# A nanobody against a Pseudomonas gingeri NIPSNAP family protein

Target, a NIPSNAP family protein from Pseudomonas gingeri: MITCHVKYVIDPYQLADFEAYSRAWIRIVERLGGTHHGYFLPSEGASNIAYCLFSFASLADYESYRHIALTDPESAALVASVMEKKFILSYERSFMRPLLP

Starting nanobody (both chains are numbered sequentially): QVQLVESGGGSVQAGGSLRLSCAASGYIHSLNVLGWFRQAPGKEREGVAALFDFFGQTYYADSVKGRFTVSLDNAKNTVYLQMNSLKPEDTALYYCAASSQWGYPDYFEKLKYYWGQGTQVTVSA

Nothing here was measured; all structures and binding effects are computational predictions.

## The CDR2 and CDR3 aromatics

In the first round, the binder carrying Ile28Thr+Phe54Gly was predicted to underperform the starting design, which remained the template (the best design so far). Position 28 made no lasting contact either way. Phe54 had rested against the target's Trp25, Ala69, Leu70 and Val79, whereas glycine only grazed the target. Leaving that hydrophobic patch uncovered probably contributed.

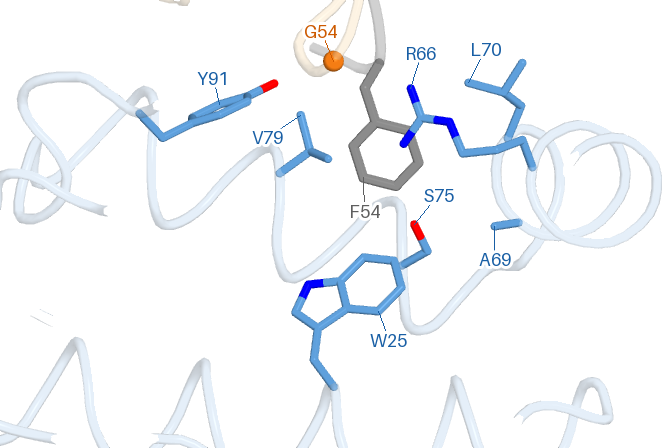
Phe54Gly near the target's Trp25, Ala69, Leu70 and Val79, with the old side chain gray, the new orange and target residues blue. These views use one predicted model apiece and draw its polar contacts as dashes; the text goes by what most predictions agree on, which may be fewer bonds.

Gln101Asn+Tyr104Thr likely disfavored complex formation strongly. Gln101 had lain against the target's Glu92. Tyr104 had covered the target's Met83, Lys86, Ile88 and Leu89 and hydrogen-bonded to the Ile88 backbone. The variant could not be placed reliably, but its shorter side chains would struggle to span those contacts.

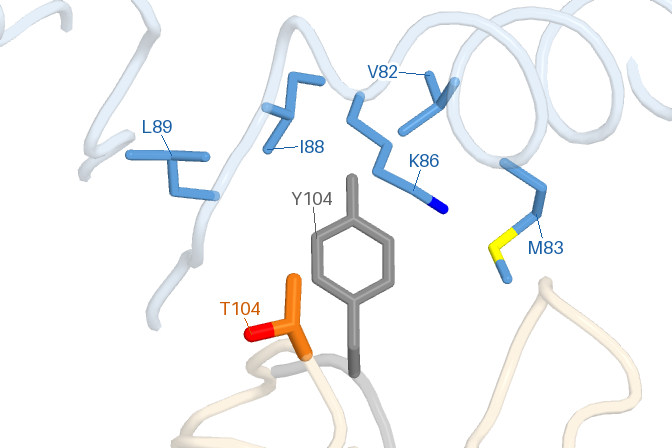
Tyr104Thr with the target's Met83, Lys86, Ile88 and Leu89.

After Asn32Gln+Trp102Ser, predicted affinity was lower. Gln32 kept asparagine's hydrogen bond to the target's Arg93 and added one to Tyr91. Ser102 preserved the backbone pairing with the target's Tyr91 but lost tryptophan's contact with Ser90. The binder's His29, Leu31 and Asp53 also lost polar links to Arg93, which may have outweighed the new bonds.

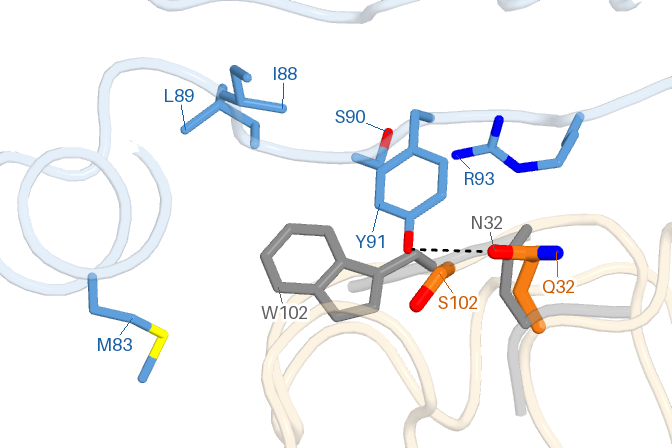
Trp102Ser and Asn32Gln with the target's Ser90, Tyr91 and Arg93.

The modeled complex suggested that Leu31Trp+Phe54Ser loosened binding. Trp31 retained leucine's backbone hydrogen bond to the target's Arg93. Ser54 traded the hydrophobic patch for hydrogen bonds to the target's Arg66 and Tyr91, apparently a poor substitute for burying nonpolar surface.

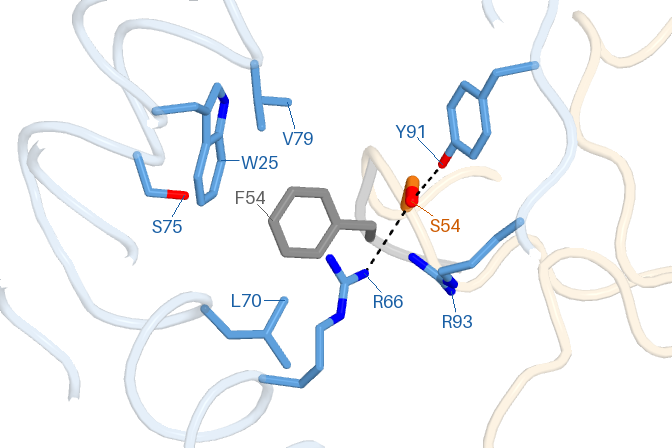
Phe54Ser with the target's Trp25, Arg66, Leu70, Val79 and Tyr91.

## Around the target's arginines and helices

Variant Asn32Arg+Asp53Glu showed a large loss in computed affinity. Asp53 had formed salt bridges with the target's Arg66 and Arg93. Glu53 made neither, bonding to the target's Tyr91 through backbone instead, and Arg32 found no stable partner. The binder shifted, pulling its His29 off the target's Leu59 and Glu63. Keeping the negative charge was not enough; the longer acid may have fitted badly, or Arg32 may have been repelled by the target's arginines.

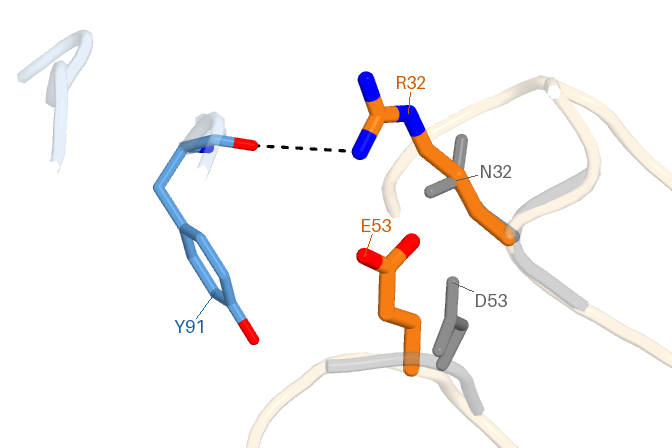
Asp53Glu and Asn32Arg near the target's Tyr91, with the old binder superimposed on the new pose.

Carrying His29Val+Phe55Trp, the binder formed a weaker predicted interaction than the template. Val29 still touched the target's Glu63 and Phe95, but lost histidine's Leu59 contact and its hydrogen bonds to Glu63 and Arg93. Phe55 had contacted the target's Val79, Val82, Met83 and Tyr91, while the bulkier tryptophan kept only Val79. Either loss could have mattered.

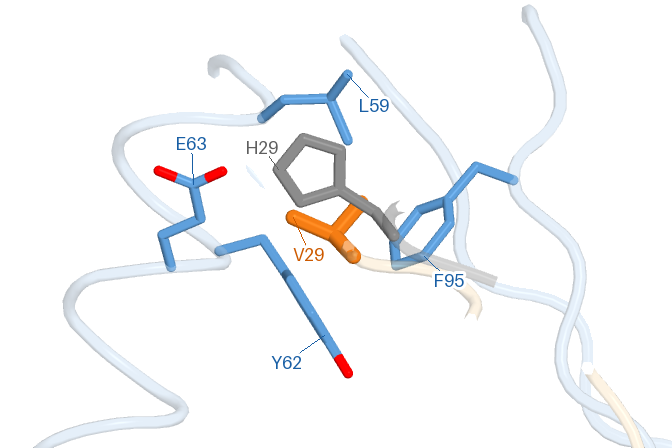
His29Val with the target's Leu59, Tyr62, Glu63 and Phe95.

The binder with Asp53Val+Tyr104Leu was predicted to fall short of the template. Uncharged valine could not form the salt bridges. Leu104 paired backbones with the target's Leu89 but gave up Met83 and Ile88. The binder's Trp102 picked up both, apparently without making good the losses.

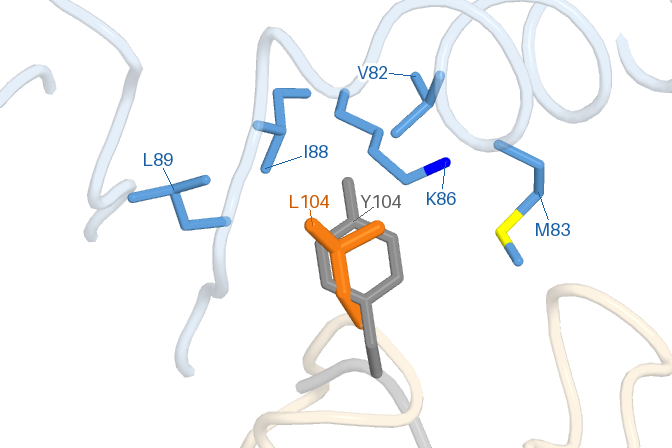
Tyr104Leu with the target's Met83, Lys86, Ile88 and Leu89.

Asn32Leu+Phe54Met likely favored complex formation, and this variant became the template. Leu32 gave up the hydrogen bond to the target's Arg93 and lay along Tyr91, Glu92 and Arg93. Even charged residues have nonpolar stems that leucine can cover. Met54 kept the target's Val79 and reached Val82, leaving Trp25, Ala69 and Leu70. Its flexible chain may have supplied hydrophobic bulk with an easier fit than a ring.

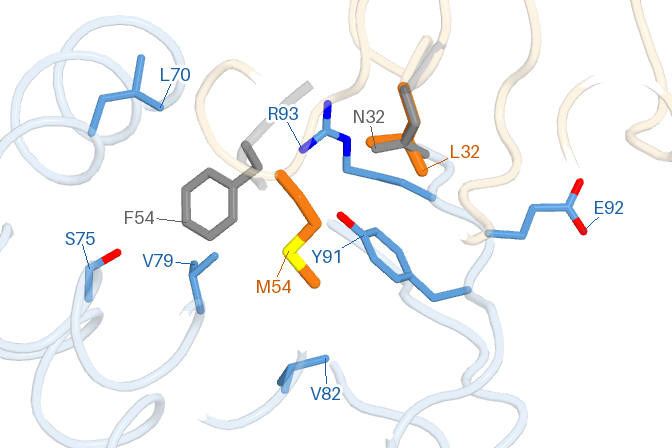
Phe54Met and Asn32Leu with the target's Val79, Val82, Tyr91, Glu92 and Arg93.

## The target's Met83 region and neighboring strand

After Gln57Leu+Tyr104Trp, predicted affinity was about the same, and the template was kept. Leu57 touched the target's Met83, as glutamine had. Trp104 exchanged packing on the target's Ile88 for Val82 but preserved the hydrogen bond to the Ile88 backbone. Another large aromatic with a hydrogen-bond donor seemed able to do tyrosine's job.

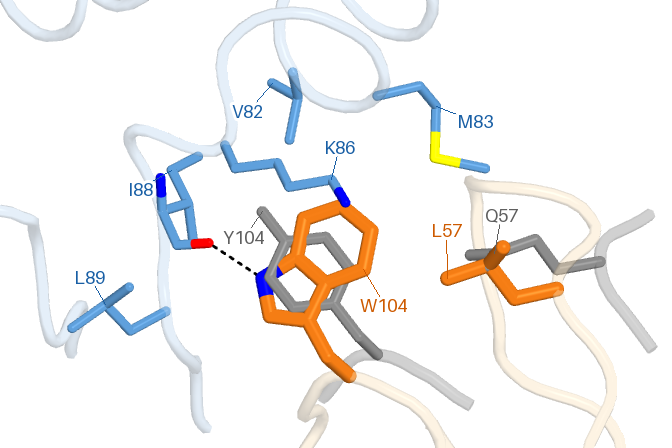
Tyr104Trp and Gln57Leu with the target's Val82, Met83, Lys86, Ile88 and Leu89.

Modeling suggested that Ser100Thr+Tyr104His weakened binding. Thr100 kept serine's hydrogen bond to the target's Glu92 but lost the backbone pairing with Arg93. His104 bonded to the backbones of the target's Met83 and Leu89 and no longer reached Ile88, perhaps because its ring was too small.

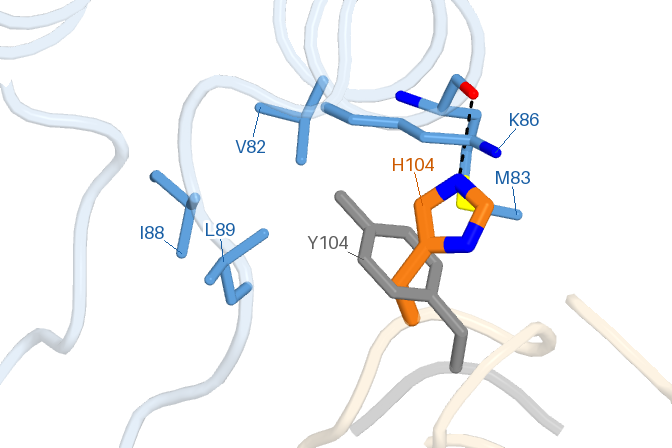
Tyr104His with the target's Met83, Lys86, Ile88 and Leu89.

Variant Leu32Phe+Asp53Asn brought a steep drop in predicted affinity, with no dependable pose. Asparagine removed the charge that had paired with the target's Arg66 and Arg93, and phenylalanine may have crowded the strand where leucine had lain.

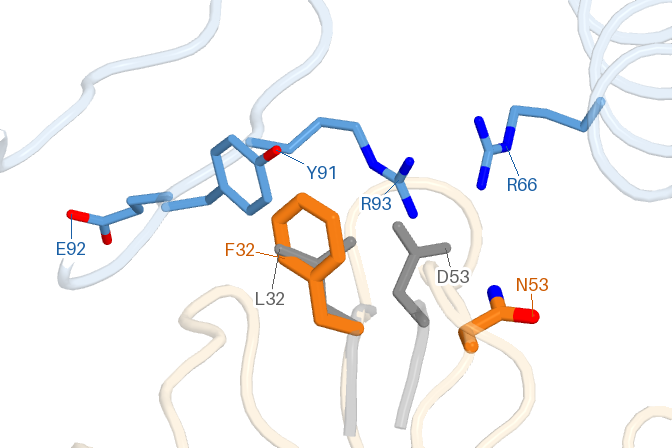
Leu32Phe and Asp53Asn with the target's Arg66, Tyr91, Glu92 and Arg93.

With Phe55Arg+Tyr104Ile, the modeled interaction was far weaker than the template's, and the binder's position was again uncertain. Phe55 had been resting on the target's Leu70 and Val79, an unpromising surface for a charge. Isoleucine lacked the reach and hydroxyl of Tyr104.

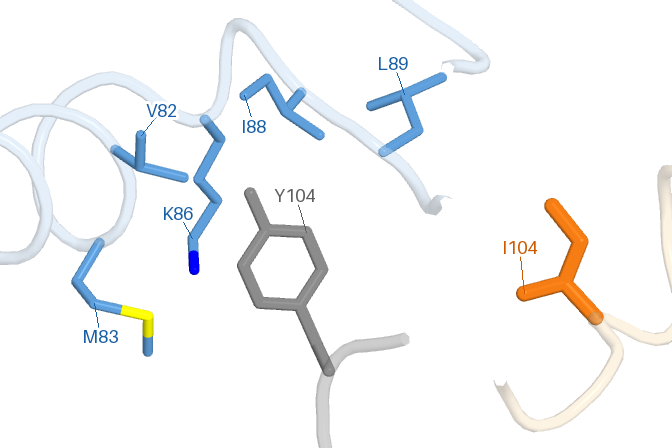
Tyr104Ile with the target's Met83, Lys86, Ile88 and Leu89, the variant superimposed on the earlier design's pose.

## The binder's loops along the target's strand

The binder carrying Ser100Arg+Gly103Arg was predicted to outperform the template and replaced it. Arg100 lost serine's hydrogen bonds to the target's Glu92 and Arg93 and only brushed the strand. Arg103 settled against the target's Ser90, which glycine had hardly reached. The binder's Asp53 and Tyr104 gained packing on the target's Tyr91 and Val82, respectively. The loops may have seated better, though the contacts did not clearly explain the gain.

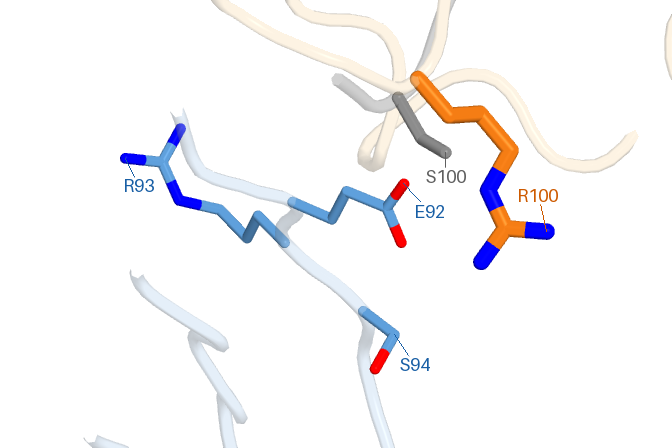
Ser100Arg with the target's Glu92, Arg93 and Ser94.

Trp102Ile+Arg103Glu likely hindered complex formation severely. Ile102 kept the backbone pairing with the target's Tyr91 but lost Ser90, which Glu103 still touched. The binder's Tyr104 lost the target's Val82 and its hydrogen bond to Ile88. Tryptophan may have braced the loop, although the charge reversal could also have been responsible.

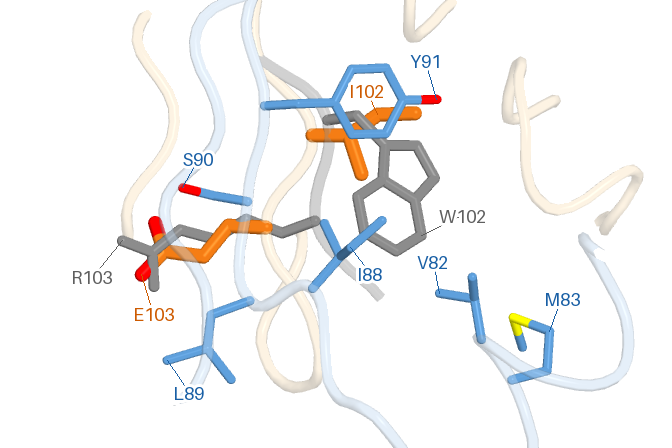
Trp102Ile and Arg103Glu with the target's Val82, Ile88, Ser90 and Tyr91.

After Leu32Asn+Arg100Ser, computed affinity was much lower. These reversions restored the original hydrogen bonds to the target's Glu92 and Arg93, but the added packing by the binder's Asp53 and Tyr104 disappeared. At least one of Leu32 and Arg100 therefore appeared important, and more hydrogen bonds did not mean a better design.

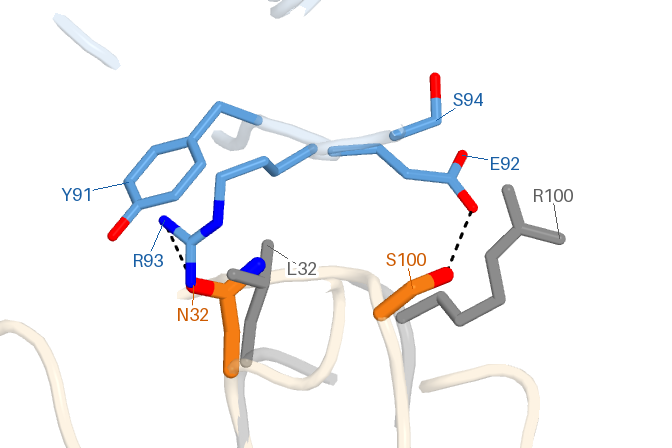
Leu32Asn and Arg100Ser with the target's Tyr91, Glu92 and Arg93.

The modeled complex indicated that His29Phe+Met54Phe loosened binding. Phe29 touched the target's Leu59, Glu63 and Phe95, and Phe54 its Val79 and Tyr91, just as their predecessors did in this template. However, the binder's Asp53 and Tyr104 again lost their added packing, so the new rings may have disturbed the fit indirectly.

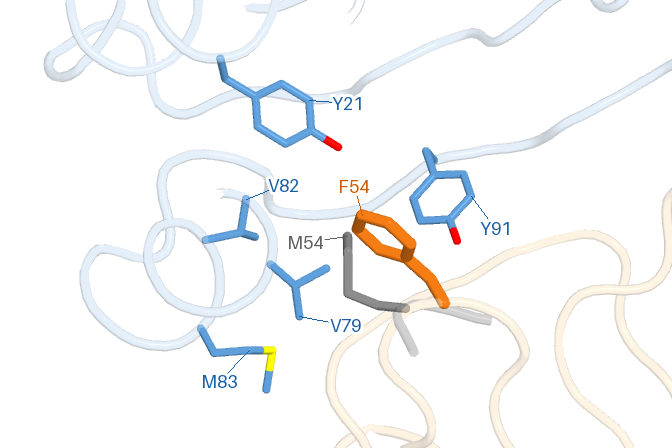
Met54Phe with the target's Val79, Val82 and Tyr91.

Variant Ser30Asn+Asp106Glu gave a gain in predicted affinity and was carried forward. Asn30, like serine, only skimmed the target's Arg93, Ser94 and Phe95. Asp106 had had no steady partner, whereas the longer glutamate formed a salt bridge with the target's Lys86. The binder's Asp53 and Met54 also gained backbone hydrogen bonds to the target's Arg66 and Tyr91, respectively, though some packing was lost elsewhere. The salt bridge was a plausible contributor, but neither mutation was tested alone.

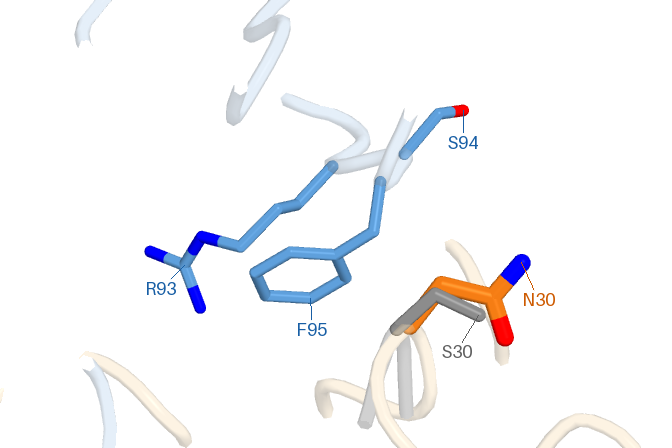
Ser30Asn with the target's Arg93, Ser94 and Phe95.

## The interface as a whole

The best design carried Ser30Asn+Asn32Leu+Phe54Met+Ser100Arg+Gly103Arg+Asp106Glu. It was predicted to bind far better than the starting nanobody, through a confidently modeled interface.

Final nanobody: QVQLVESGGGSVQAGGSLRLSCAASGYIHNLLVLGWFRQAPGKEREGVAALFDMFGQTYYADSVKGRFTVSLDNAKNTVYLQMNSLKPEDTALYYCAASRQWRYPEYFEKLKYYWGQGTQVTVSA

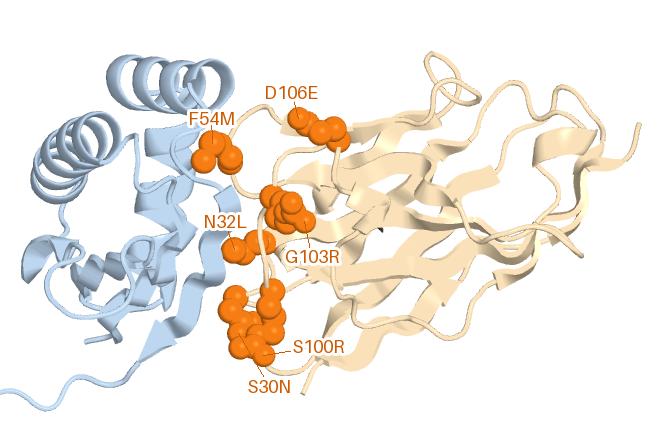
The final complex, with the target pale blue, the binder pale orange and side chains that differ from the start as orange spheres.

Mutations always came in pairs, so preferences at single positions remained inferences. Along the target's strand from Ser90 to Arg93, the predictions favored a medium-sized aliphatic Leu32 and a large Trp102 paired through its backbone with the target's Tyr91. They also favored the binder's Arg100 and Arg103 together, for less clear reasons.

Against the target's helices, they favored flexible, hydrophobic Met54 on Val79 and Val82, aromatic Phe55 on Leu70 and Val79, and His29 hydrogen-bonded to Glu63. The target's Arg66 and Arg93 were best matched by a short acid, Asp53, and its Lys86 by a longer one, Glu106. Position 104 called for tyrosine or tryptophan, covering the target's Met83 and bonding to its Ile88 backbone.

The predictions argued against replacing the binder's Asp53 or Trp102, shrinking position 104, putting glycine or serine at 54, and placing arginine at 32 or 55. They also discouraged trading close hydrophobic packing for extra hydrogen bonds.